User: The target is a peptidoglycan-binding domain-containing protein from Priestia.

Target sequence: MEAKAETRPTLRKGSHSSYVRDLQQSLKDVKYNTSVDGIFGTQTQNVVKEFQSDHRLSPDGIVGPLTWAALDENKVERKQFPVSTAITFGKKELGDNIVFSTDDRLRKDNNDKAYYRFVAKNKDWMDQGGSGTIGWYHIYKSGDVIEESN

Starting binder: QSAAAFFLRGTIREAERNMASGKPDKERVAKIFEKRYPHLRRALRDESDRRRLERARARVRAWAAQ

Predicted starting complex, target first:
């Protein structure tokens, strides 16, 4: 379902409107936490920049039609690839003795493929008093589980 | 000015900000632009705006190919 992208104005710090409320709600829906108050302040600017960076756009904090298109696409993709599915793929690849932690943000790679970023921790190592951290992973809708490289 | 004309101007301005920056992924920006293009083409009624759209598309494609 396409949003009303044609009627949505460009939004930036200083904007006050129901469109800013819509933006803030959209950002929360895709896990970029911000107040939903219709006031585009510094908090909203910061999370817009985070979203833009994660989605391979200039992180300028200015929401125009390209940023809206990325938000709208992300909402659809999250429905098609929920984080619970990514966790299932991670456990299949790394074993059931793994605890995953994530910010629940569905990101884009350089090939326009959506992925979740997880830290994977070994439960037995944690029970022994360590951090348990095995590594950071990108998990794709394809089922690919790729360790994040340095 | 129609709603489509406002949307076109906003799309062009955002594309220009991305092209001026060294930070965005060129292929990602071009793909997002291309996803919006058919909607804009259908919605624009003014020939001048349609020409602006085609020029913007060409600029984005040329920039992404660099």
């Amino acid at each position: 379902m396409e949003a009303k992208a044609e009627t949505r104005p460009t939004l930036r710090k200083g904007s006050h409107s129901s469109y800013v409320r819509d933006l803030q709600q959209s950002l929360k829906d895709v896990k970029y936490n911000t107040s939903v108050d219709g006031i585009f302040g510094t908090q909203t600017q910061n999370v817009v920049k985070e979203f833009q960076s994660d989605h391979r756009l200039s992180p300028d904090g200015i929401v125009g039609p390209l940023t809206w298109a990325a938000l709208d696409e992300n909402k659809v993709e999250r429905k098609q690839f929920p984080v619970s599915t990514a966790i299932t793929f991670g456990k299949k690849e790394l074993g059931d003795n793994i605890v995953f932690s994530t910010d629940d943000r569905l990101r884009k790679d350089n090939n326009d493929k959506a992925y979740y970023r997880f830290v994977a921790k070994n439960k037995d190592w944690m029970d022994q008093g360590g951090s348990g951290t095995i590594g950071w992973y990108h998990i794709y809708k394809s089922g690919d589980v790729i360790e994040e490289s340095n | 000015q129609s709603a489509a004309a406002f949307f076109l101007r906003g799309t062009i301005r955002e594309a220009e900000r991305n092209m001026a920056s060294g930070k965005p992924d060129k292929e990602r920006v071009a793909k997002i632009f291309e996803k919006r293009y058919p909607h804009l083409r259908r919605a624009l009624r003014d020939e001048s705006d349609r020409r602006r759209l085609e020029r913007a598309r060409a600029r984005v494609r040329a920039w992404a190919a660099q």

Expert: All structures and binding outcomes here are computed predictions, not measurements.

User: What does E14S/D25Y do to the binder?

Expert: Predicted binding is much weaker. E14, in helix 1, hydrogen-bonds to the target backbone at G64, L66 and T67, while the loop residue D25 pairs backbone to backbone with target R56. The variant has no reliable pose. Serine may be too short to replace glutamate, but either edit could be responsible.

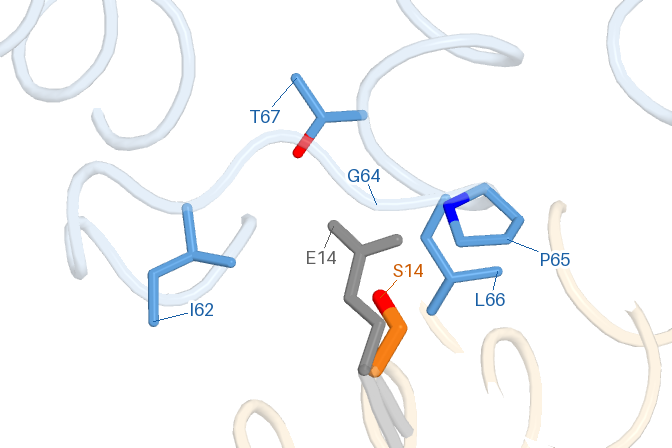
E14S beside target G64, L66 and T67, with the old side chain gray, the new one orange and target residues blue. Here and below, any dashes link polar atoms that lie close in one sampled model; the text follows the consensus of the predictions, so the two can differ.

User: What about T11S/V29S?

Expert: It ranks far worse than the start. T11 in helix 1 rests against target P65, and V29 in helix 2 grazes target R56, L57 and L66. With both serines, the binder cannot be placed confidently, perhaps because they offer less nonpolar surface to this patch.

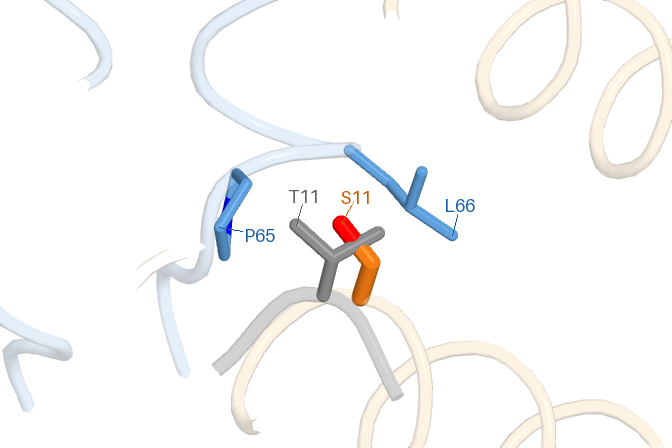
T11S laid onto the earlier pose, near target P65 and L66.

User: And P24A, in the loop?

Expert: The predicted effect is strongly positive, making this the best design so far. Alanine touches target L57 and S58 as proline does, while the binder's neighboring D25 gains a salt bridge with target R56. Removing the rigid proline ring may let the loop settle into a better position.

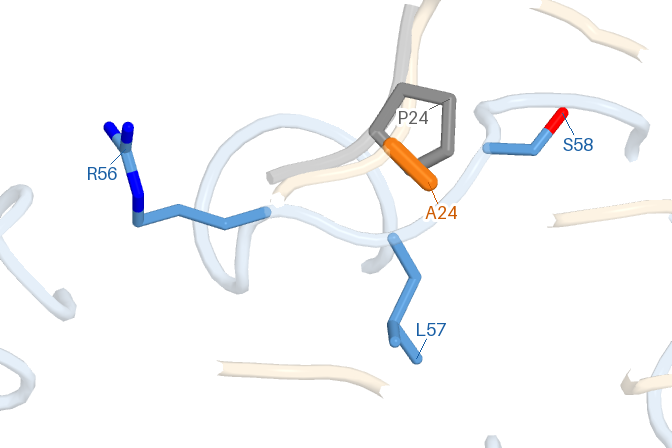
P24A with target R56, L57 and S58.

User: With P24A kept, how does N18T fare?

Expert: It is expected to hurt badly. N18 in helix 1 hydrogen-bonds to the backbone of target S58, and threonine leaves no dependable pose. Its shorter, branched side chain may be unable to reach that partner.

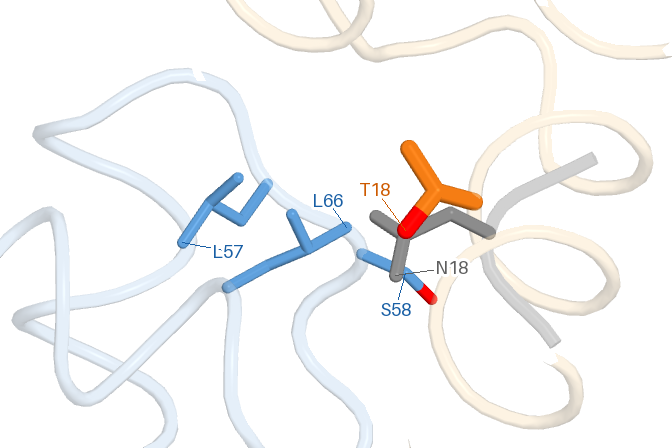
N18T with target L57, S58 and L66.

User: What happens with R28N?

Expert: Predicted binding is far weaker. From helix 2, R28 hydrogen-bonds to target H55, lies against R56 and K108, and forms salt bridges with E73 and D112. Asparagine has neither the reach nor the charge, which probably explains why the binder's placement becomes uncertain.

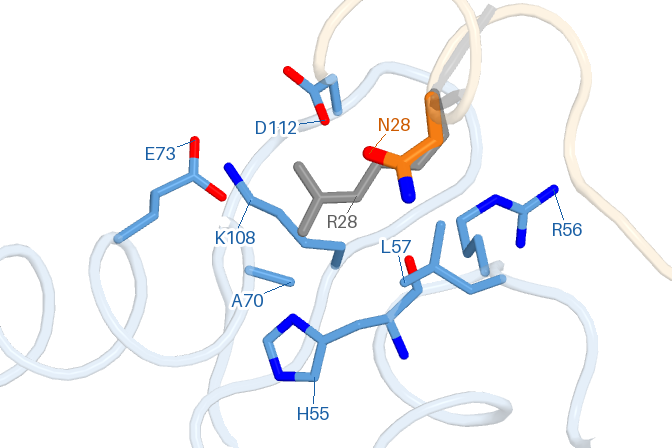
R28N laid onto the earlier pose, among target H55, E73, K108 and D112.

User: How about R17M/A24M?

Expert: This variant ranks much worse. R17 in helix 1 pairs with target D60 and touches I62, while the binder's A24 meets target L57 and S58. No convincing complex emerges with the methionines. The cause could be the lost salt bridge, crowding at the loop, or both.

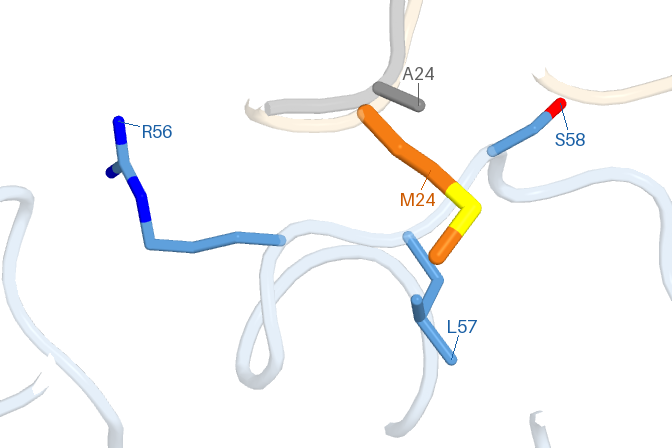
A24M laid onto the earlier pose, beside target R56, L57 and S58.

User: What does N18W do?

Expert: Its predicted effect is strongly negative. A bulky indole replaces the small amide bonded to the backbone of target S58, and the pose becomes unreliable. The ring probably cannot fit in a way that preserves the bond.

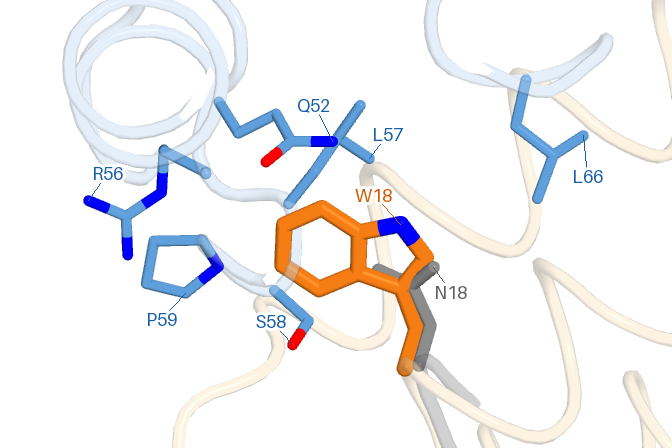
N18W laid onto the earlier pose, near target L57, S58 and P59.

User: And A15M/A24I?

Expert: The pair is expected to hurt greatly. A15 in helix 1 just brushes target L66, and the binder's A24 sits against target L57 and S58. Enlarging both might hold the binder off the surface, though there is no trustworthy pose to show which edit matters.

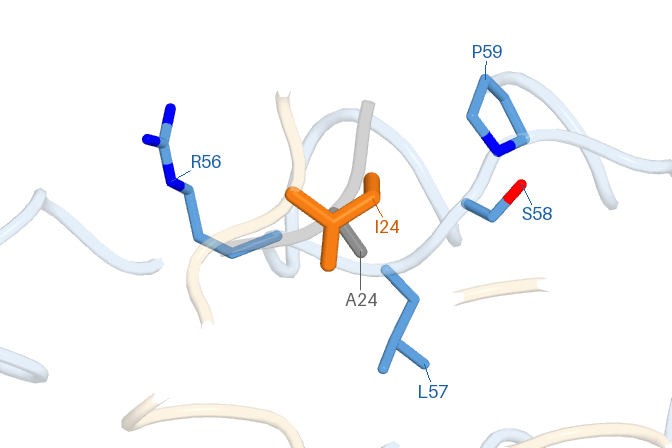
A24I with target R56, L57, S58 and P59.

User: How does N18I/R28N compare?

Expert: It ranks far worse than the best design so far, with no settled pose. Isoleucine's side chain cannot hydrogen-bond to target S58, and asparagine cannot form salt bridges with target E73 and D112. R28N is already damaging alone, so the contribution of N18I is unknown.

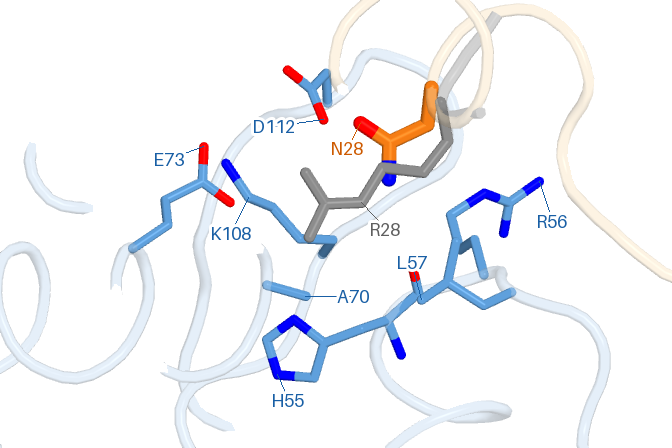
R28N laid onto the earlier pose, near target H55, R56, E73 and D112.

User: What is the effect of E14L?

Expert: Predicted binding is much weaker. Glutamate's bonds to target G64, L66 and T67 lie at the start of a target helix, where exposed backbone NH groups typically welcome a negative charge. Leucine cannot cap a helix this way, a likely reason the variant finds no reliable placement.

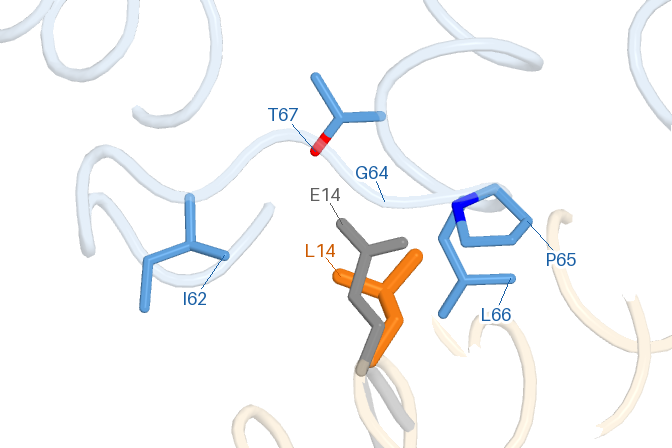
E14L laid onto the earlier pose, beside target G64, L66 and T67.

User: What about T11Y/K35Y?

Expert: The ranking is about the same, so neither edit is kept. Y11 retains the contact with target P65 and also reaches L66. In binder helix 2, Y35 exchanges lysine's salt bridge with target E73 for contact with A69. The binder's K31 also comes close to the like-charged target K108. These gains and losses may cancel.

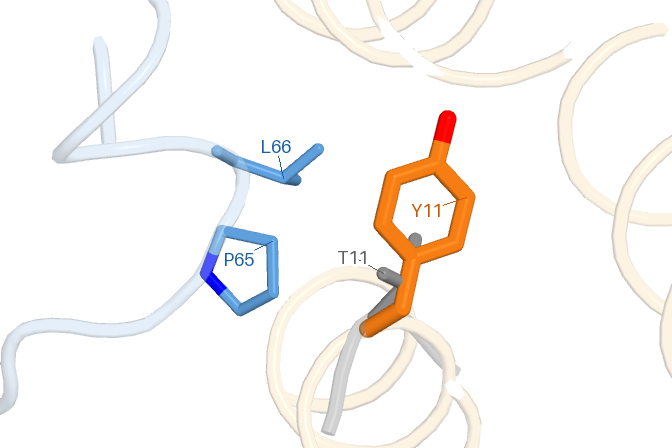
T11Y with target P65 and L66.

User: And A3L/R42K?

Expert: Predicted binding is stronger, and both edits join P24A in the best design so far. Position 3 in helix 1 only skims target E6 before and after, and position 42 in helix 2 has no consistent target contact either way. The contacts do not explain the gain, and neither edit can be credited alone.

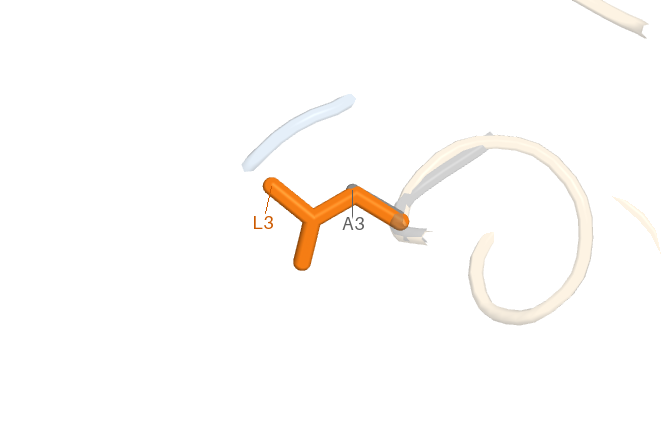
A3L, with no target residue close enough to be drawn.

User: On that background, what does D25E do?

Expert: The predicted effect is sharply negative. D25 lies against target R56, holding it through a backbone hydrogen bond and a salt bridge. With glutamate, the binder adopts a different pose in which E25 has no lasting target contact. The charge is unchanged, so side-chain length or loop geometry seems to matter here.

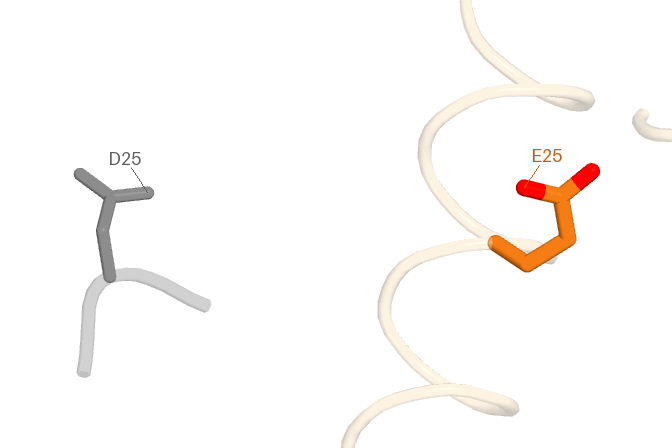
D25E with the old binder laid onto the new pose and no target residue close enough to be drawn.

User: How does E14W fare?

Expert: It ranks far worse. Tryptophan cannot accept the hydrogen bonds that glutamate takes from the target around G64, L66 and T67, and its bulk may crowd that turn. The prediction offers no credible pose.

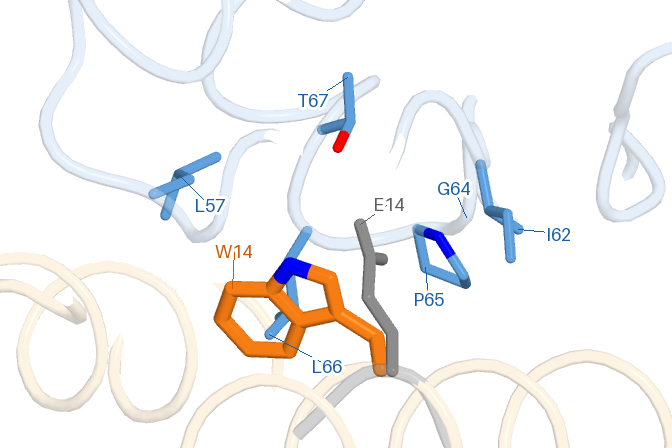
E14W laid onto the earlier pose, near target I62, G64, L66 and T67.

User: What happens with F6R/N18Q?

Expert: Predicted binding is weaker. In helix 1, F6 touches target P9, whereas arginine there finds no steady partner. Q18 keeps the bond to the backbone of target S58 and also nestles against L57 and S58, while the binder's F7 gains contact with target A5. Losing the aromatic contact may outweigh these additions, but the longer amide could carry its own cost.

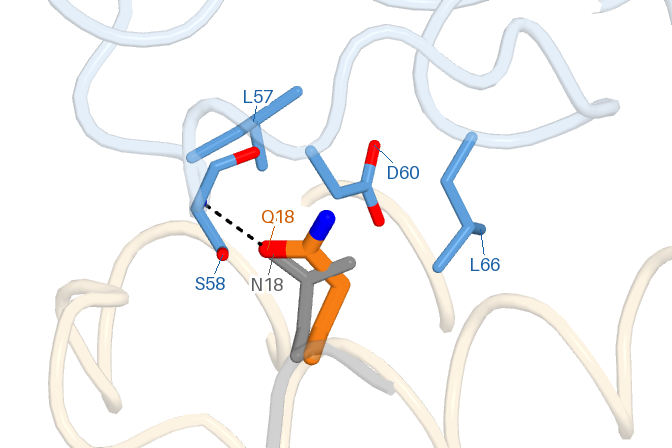
N18Q with target L57, S58, D60 and L66.

User: And E14R?

Expert: This edit is expected to hurt severely. It puts a long, positive side chain where glutamate accepts hydrogen bonds from the target backbone, and the pose becomes uncertain. As with leucine and tryptophan, the loss of the helix cap is the likely cause.

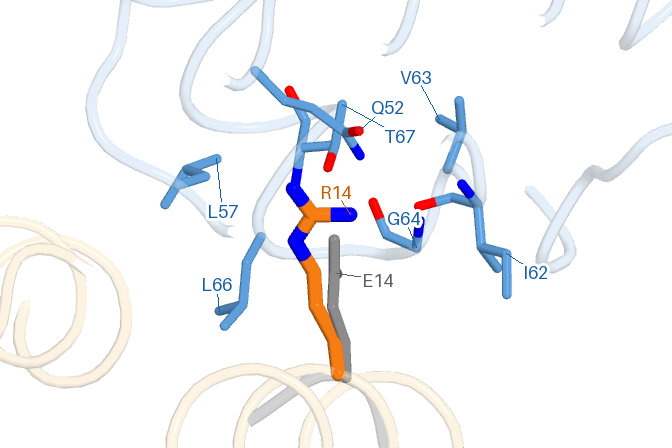
E14R laid onto the earlier pose, near target V63, G64, L66 and T67.

User: What about R36I?

Expert: It is expected to help, and it is carried into the best design so far. R36 in helix 2 contacts target P65 and A69, and isoleucine keeps both while adding L66. A compact hydrophobic side chain plausibly suits this nonpolar face better than a flexible, charged one.

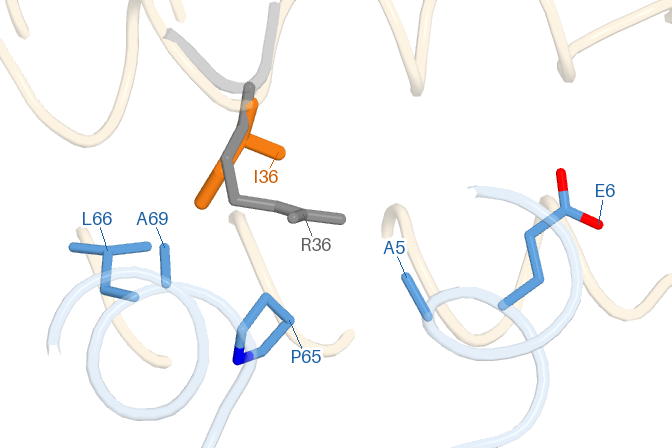
R36I with target P65, L66 and A69.

User: How does E14D/K23R compare with that?

Expert: Predicted binding is essentially unchanged, and the edits are not kept. D14 lies against target G64, P65 and L66, but of glutamate's hydrogen bonds it retains only the one to the L66 backbone. In the binder's loop, R23 touches target P59 as lysine does, and elsewhere the binder's F7 gains contact with target M1. A shorter carboxylate appears tolerable, at least in this pairing.

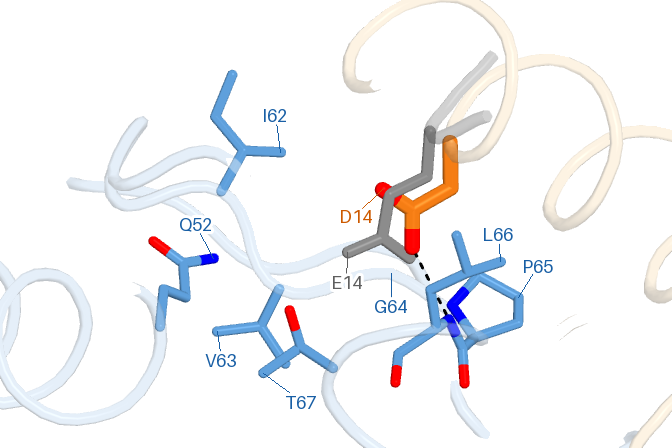
E14D with target G64, P65, L66 and T67.

User: What does A15I do?

Expert: The predicted effect is neutral, so alanine stays. Isoleucine turns a glancing touch on target L66 into a fuller contact. There seems to be room at this helix 1 position, but filling it brings no clear benefit.

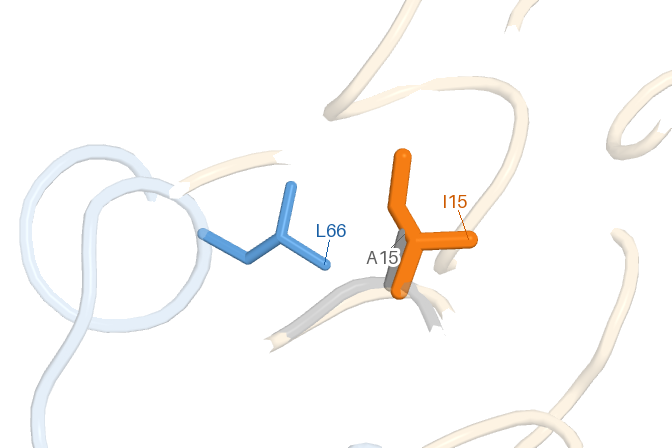
A15I with target L66.

User: Which design is best overall?

Expert: The one carrying A3L/P24A/R36I/R42K, which ranks far better than the start and has a confidently predicted interface.

Its sequence: QSLAAFFLRGTIREAERNMASGKADKERVAKIFEKIYPHLRKALRDESDRRRLERARARVRAWAAQ

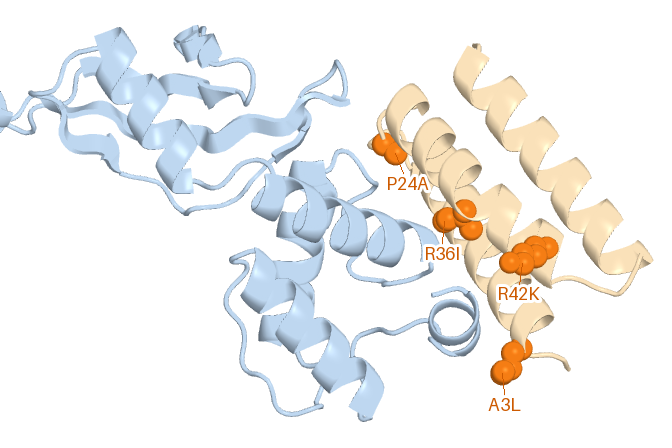
The final complex, with the target pale blue, the binder pale orange and side chains that differ from the start as orange spheres.

User: What does this target want from a binder?

Expert: The predictions favor well-fitted polar anchors around a nonpolar patch. Binder position 14 needs a carboxylate facing the target backbone from G64 to T67, and position 18 an amide, with asparagine the best supported, for target S58. Aspartate at 25 holds target R56, and arginine at 28 reaches target H55, E73 and D112. Alanine is preferred to proline at loop position 24, and isoleucine to arginine at 36, against target P65, L66 and A69. The binder's L3 and K42 are favored as a pair, for unclear reasons.

The predictions argue against hydrophobic or positive residues at 14, threonine or tryptophan at 18, glutamate at 25 and asparagine at 28. Bulky residues at 24, serines at 11 and 29, and the loss of the binder's F6 or R17 also look risky, though that evidence comes only from combined edits.